Scientist: The target is UPF0102 protein SAMN02910369_01729, from Eubacteriales: MENKRRLGAKWERIVADYLRDQGYVILEMNYRTRYSEIDVVAQDSRDLVFVEVKYRTTAAAGDPLESITPTKIRRIRNAALSFLRDKGYDIDNTSIRFDAVGVLGDKINHIKNAF

The starting design is a 67-residue minibinder: QEEKKEEAKEAIRELAEKEGDEEYLDFFLDKFDSLVEDDPDFDFDEFMQEDNLEFFLRFSIKLAKNQ

A model of the two together, with the target as the first chain:
């Protein structure tokens, strides 16, 4: 419990700092529904971006696309639906994007439109 | 349950026809099945409210176009 909270806070800060450096505006961290979650919701210019963060302890696990299963993709997309509805977005006029961010130590692997 | 699930599917078909979105019908039904599968406490009556159903169809079209 304690290590998961400490690790989550560290990786959240690293990703938030990275995304802000890239010009993103962080809108929400750890958005949760009853059965799913989104690690980061951010604005990148016109795009509303839903980000899955995967932290790695080894170099072999550094490719974020390899760790995102079809089930996880479905759940992230369902959580995005909830976010858009609950926050009152106009779907027809909102550009959305799904990104993956892999973290290994302080190193970032950011894949835009990952899914 | 199954009766409510089929009622929701019929509501999807009816709204898709009303909005002229029948070309996406199979995609709507696949995404609906996904929502139900991922939510054991899925509220079919809430989903079928017009605003929620319309939002679901619009979101599903956006996903289809991003493919």

Where do they meet?

Colleague: The binder's helix 4 lays F55, F59, K62 and L63 across a hydrophobic target patch formed by L81, L84, I91, I96 and F98. Helix 2 faces the target's R74, R77 and N78, and the binder loop after it reaches the target's R34 and Y35. However believable they seem, all these structures and binding effects are computed, not measured.

Scientist: What do the binder mutations F55L and F59L do together?

Colleague: They are predicted to diminish binding sharply. Both phenylalanines rest against the target's L81, L84 and I91, and F55 also meets its R85. With leucines, the model cannot place the binder reliably. Leucine is hydrophobic too, so ring size or shape probably matters.

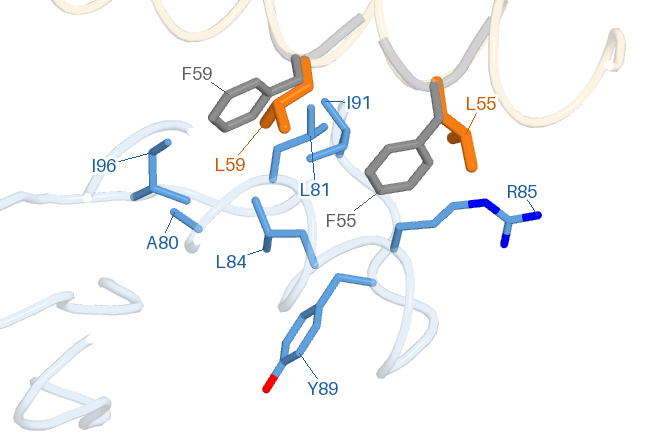
F55L and F59L, overlaid on the parent's pose near target L81, L84 and I91, with old side chains gray, new ones orange and target residues blue. Only one of the repeated predictions is pictured each time, with dashes for its possible hydrogen bonds; only those that persist from model to model count as bonds in the text.

Scientist: What about D39E, in the loop?

Colleague: Predicted binding is essentially unchanged, so the parent sequence stays. Either acid lies against the target's Y35. Binder L35 loses contact with target L81, at no evident cost.

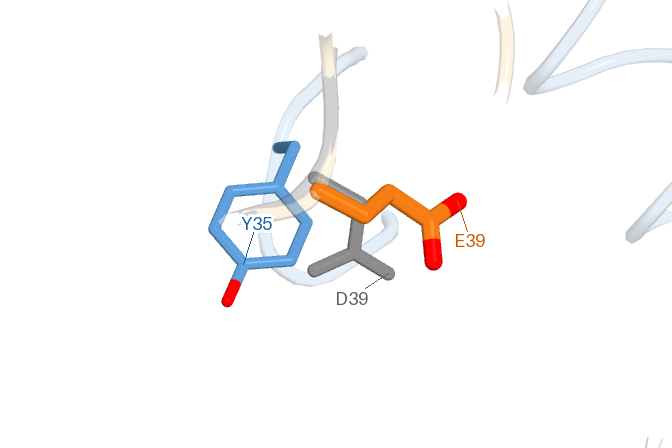
D39E beside target Y35.

Scientist: And S60T, in helix 4?

Colleague: By the model, it is about as likely to bind, and it is not kept. Neither serine nor threonine holds a lasting contact with the target.

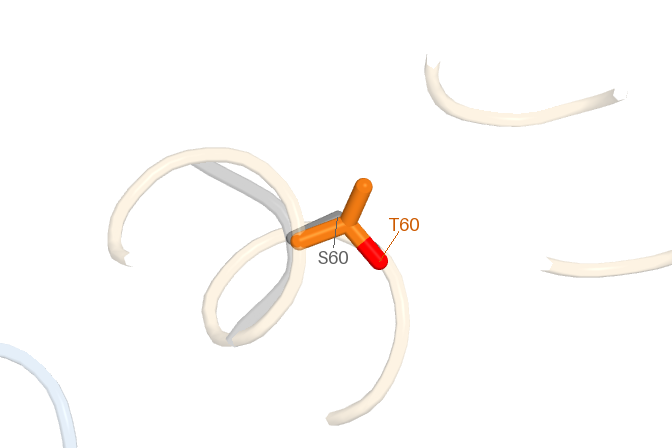
S60T, with no target residue close enough to draw.

Scientist: How does E37Q fare, in helix 2?

Colleague: It leaves predicted binding where it is, and is dropped. Both side chains merely graze the target's R74, so this negative charge seems to contribute little.

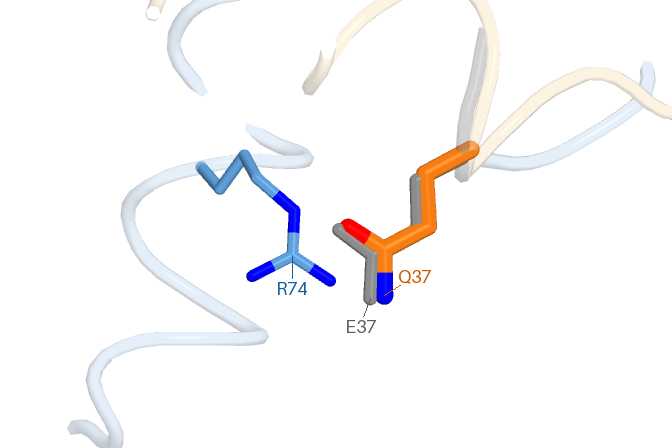
E37Q beside target R74.

Scientist: Suppose D39I comes with D51E.

Colleague: No real change is predicted, and neither is retained. Isoleucine leans on the target's Y35 as aspartate does, suggesting that this contact needs no charge. Position 51, in helix 4, has no stable target partner with either acid.

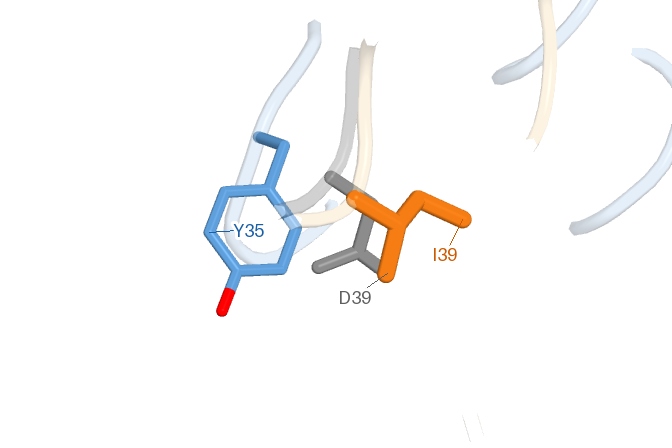
D39I beside target Y35.

Scientist: What does F59V do?

Colleague: That mutant is far less likely to bind, by the model. Replacing the ring that covers the target's L81, L84 and I91 is enough to leave no dependable pose. Valine is probably too short to span that patch, and it also suits helices less well.

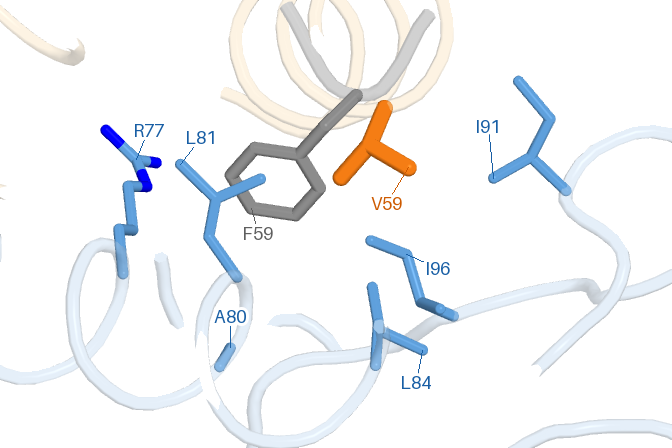
F59V among target A80, L81, L84, I91 and I96.

Scientist: And F55V?

Colleague: It is predicted to diminish binding, though less severely. F55 reaches the target's L81, L84, R85 and I91, whereas the valine mutant has no clear placement. The ring at 59 apparently cannot anchor the binder alone.

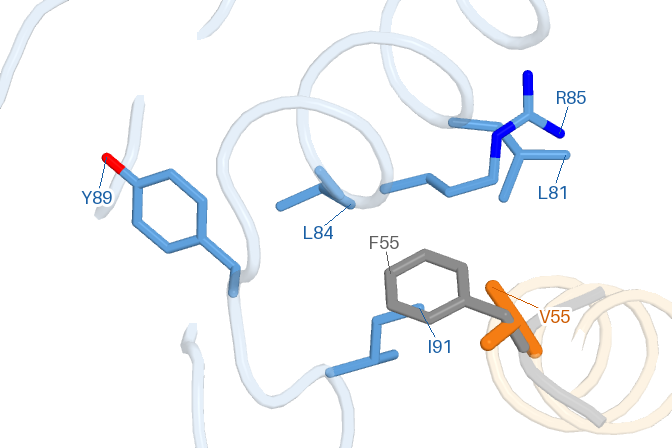
F55V among target L81, L84, R85 and I91.

Scientist: What happens with F55K and F56L?

Colleague: Modelled binding diminishes greatly, so the starting design remains the parent sequence. No trustworthy pose emerges. Lysine would bring a charge to the hydrophobic surface that F55 covers, while F56 only brushes the target's L81. That makes F55K the likelier cause, but the pair doesn't separate them.

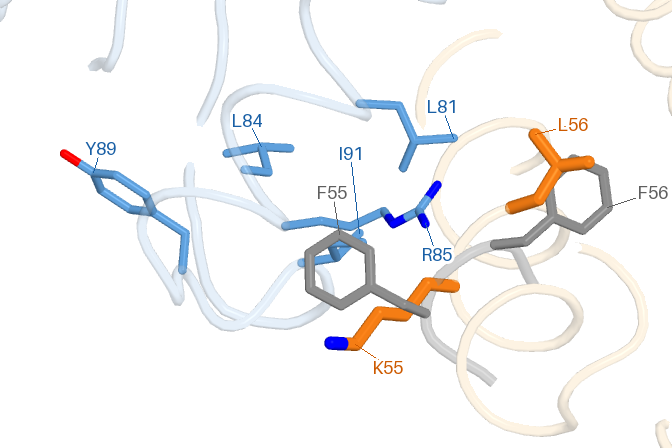
F55K and F56L near target L81, L84, R85 and I91.

Scientist: What about K31Q, in helix 2?

Colleague: It is predicted to boost binding, and joins the parent sequence. K31 holds a positive charge near the target's R77. Neutral glutamine forms no persistent contact, so the gain plausibly comes from removing repulsion.

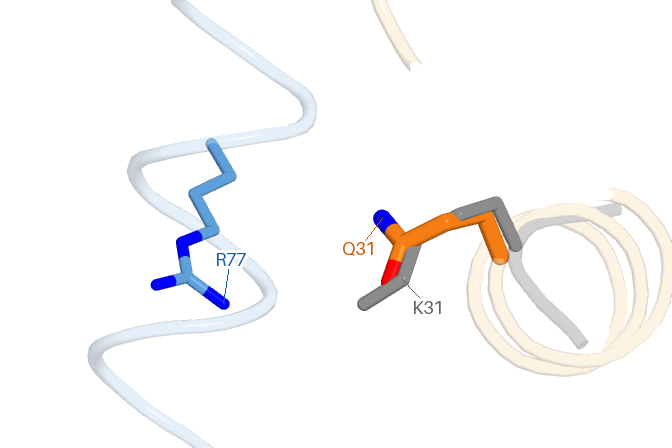
K31Q near target R77.

Scientist: How does D39F do on that background?

Colleague: The model makes it less likely to bind, and D39 stays. The ring still meets the target's Y35 and adds N78, but binder F59 loses its contact with target A80. Since glutamate and isoleucine are tolerated here, the bulkier ring may be nudging the binder out of position.

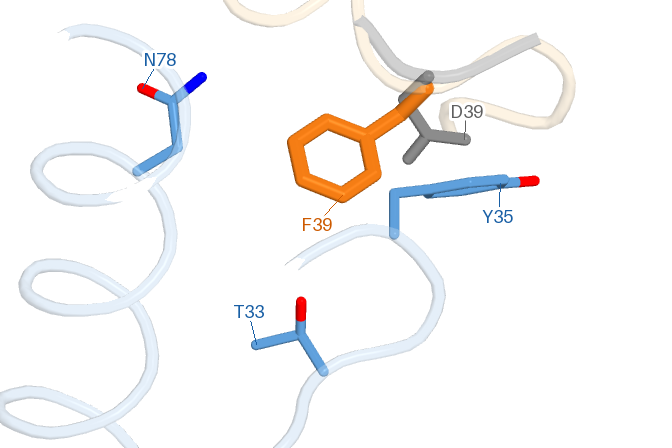
D39F near target T33, Y35 and N78.

Scientist: And R58Y, in helix 4?

Colleague: Binding is predicted to diminish steeply, so R58 remains. In this parent sequence, the arginine lies along the target's I91 and forms a salt bridge with its D92. Tyrosine touches both but cannot pair charges, which probably explains the loss.

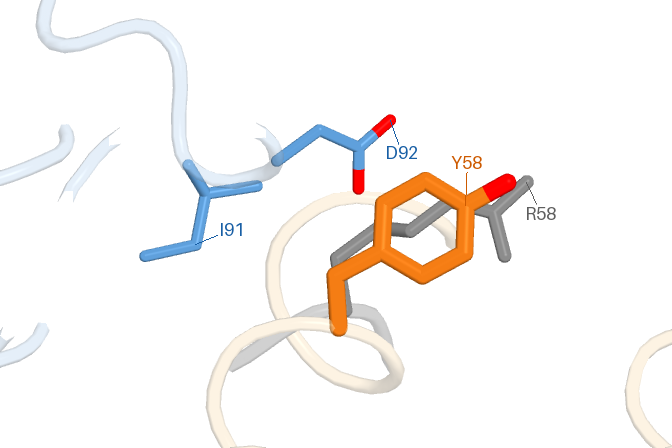
R58Y beside target I91 and D92.

Scientist: What do D38L and D39E do together?

Colleague: This mutant is more likely to bind, by the model, and both mutations carry forward. D38, in helix 2, makes salt bridges with the target's R74 and R75 and a hydrogen bond to its N78. Leucine trades these for nonpolar contact with both arginines, whose side chains have long hydrocarbon stems. E39 stays against target Y35, while binder D41 and K62 settle against target Y35 and T94, respectively. D39E alone is neutral in the starting design, which points to D38L. Exposed salt bridges may be worth less here than a snug fit.

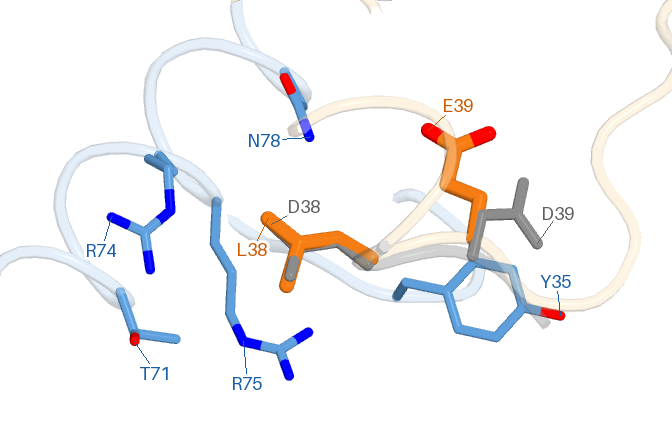
D38L and D39E near target Y35, R74, R75 and N78.

Scientist: What about P40V with D41E, in the loop?

Colleague: The pair is predicted to diminish binding and is set aside. Valine touches the target's Y35 as proline does. E41 keeps the salt bridge to target R34 but loses both the hydrogen bond and the close fit with Y35, perhaps through its extra length. Binder K62 also stops resting against target T94. Losing proline's rigidity could contribute too.

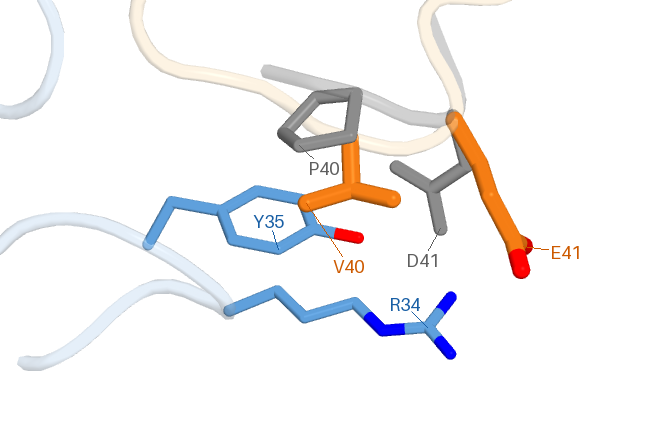
P40V and D41E beside target R34 and Y35.

Scientist: And E39G with R58E?

Colleague: By the model, that mutant is much less likely to bind, and the parent sequence stands. E58 still meets the target's I91, but faces D92 with a like charge in place of a salt bridge. G39 hardly reaches target Y35. Binder L38 shifts from target R74 toward Y35 and N78, and the binder's D41 and K62 lose some contact. Charge reversal fits the R58Y result, though glycine may share the blame.

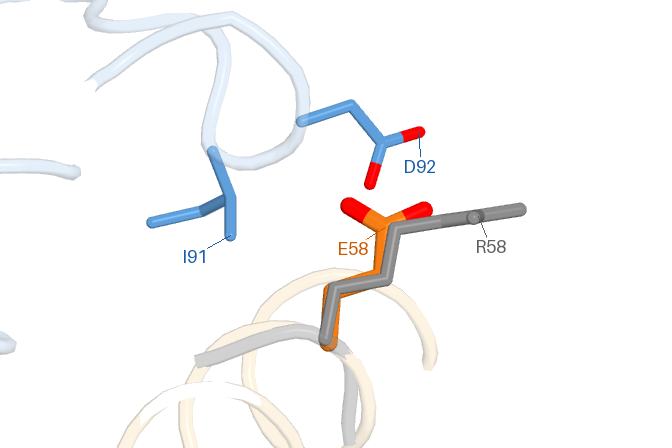
R58E beside target I91 and D92.

Scientist: How do Q31K and L38Q fare?

Colleague: They diminish predicted binding heavily, and neither is kept. K31 returns a positive charge beside the target's R77. Q38 hydrogen-bonds to target N78 and touches Y35 and R75, but leaves R74. Binder S34 also comes off R74, and D41 and K62 fit less closely. Renewed repulsion and the missing leucine could both matter.

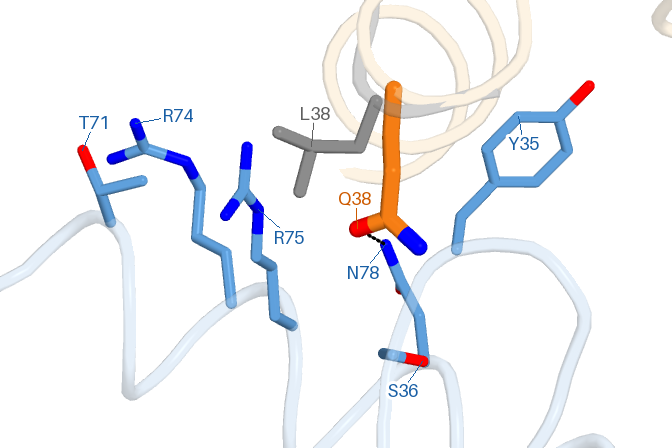
L38Q among target Y35, R74, R75 and N78.

Scientist: What about L38Y with D41E?

Colleague: Binding is expected to diminish, so the parent sequence holds. Tyrosine keeps contact with the target's R74 and R75 and reaches T71, adding a hydrogen bond. E41 again retains target R34 but loses Y35. That recurring loss casts suspicion on D41E, although it never appears alone.

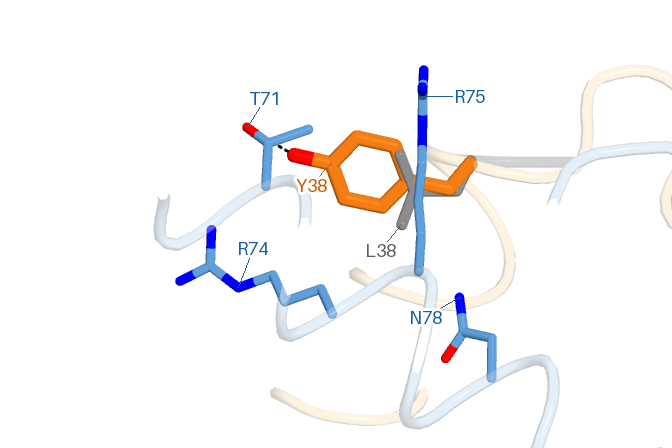
L38Y among target T71, R74, R75 and N78.

Scientist: And D51E with E54R, in helix 4?

Colleague: Together they are predicted to boost binding, and both enter the parent sequence. Neither position holds a steady target contact before or after, and binder K62 even loses its close fit against target T94. The contacts don't explain this gain.

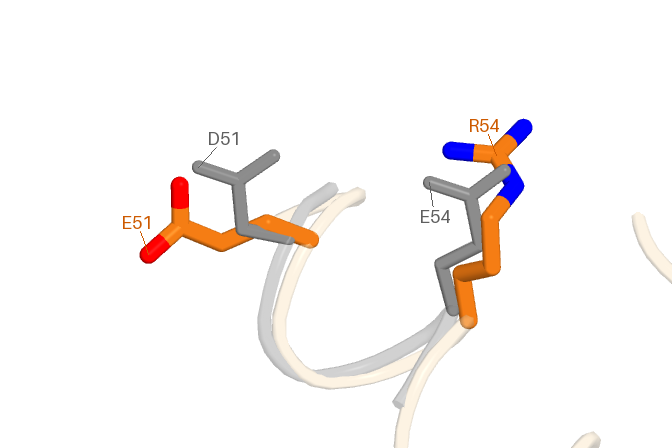
D51E and E54R, with no target residue close enough to draw.

Scientist: What do S34G and F56L do?

Colleague: That mutant is less likely to bind, by the model, and is not adopted. S34 rests against the target's R74, which glycine scarcely reaches, and glycine may also loosen helix 2. L56 sits closer against target L81 than F56 does, binder E37 gains a salt bridge to R74, and L38 meets target N78. However, binder F59 loses target A80. Either mutation could be responsible.

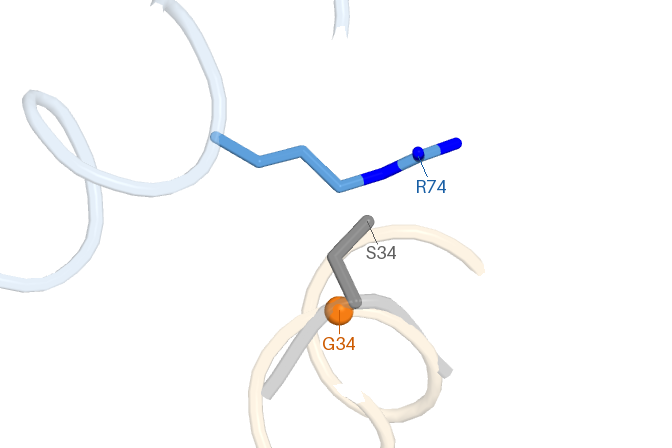
S34G beside target R74.

Scientist: Which design comes out best overall?

Colleague: The one carrying K31Q, D38L, D39E, D51E and E54R, which the model makes far more likely to bind than the start, with a confidently predicted interface: QEEKKEEAKEAIRELAEKEGDEEYLDFFLDQFDSLVELEPDFDFDEFMQEENLRFFLRFSIKLAKNQ

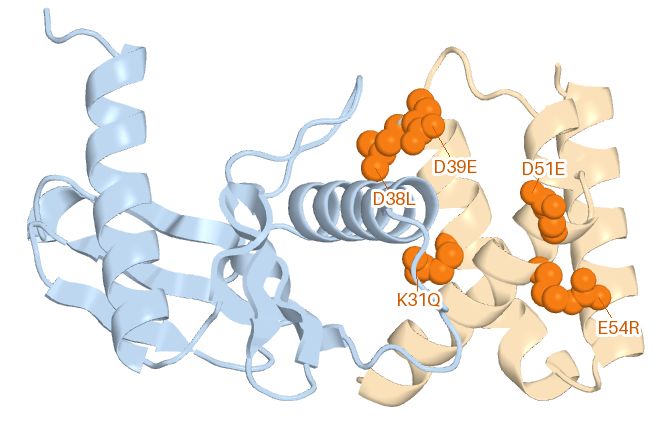
The final complex, with the target pale blue, the binder pale orange and side chains that differ from the start as orange spheres.

Scientist: So what does this target want from a binder?

Colleague: The predictions favor phenylalanines at binder positions 55 and 59, covering the target's L81, L84 and I91, with arginine at 58 to pair with its D92. Further along helix 4, K62 hydrogen-bonds to the target backbone at I91 and T94, N66 does so at I96, and L63 meets target R77 and F98, though no mutant tests these three.

Facing the target's arginines, they favor a neutral side chain at binder position 31 and leucine at 38, with serine retained at 34. In the loop, they favor keeping P40 and D41 at the target's Y35, with D41 also bridging to R34. Position 39 accepts either acid or isoleucine.

They argue against smaller side chains at 55 or 59, a positive charge at 31, losing the positive charge at 58, and phenylalanine at 39. Glycine at 34 or 39 and glutamate at 41 also look unfavorable, but that evidence comes only from paired mutations.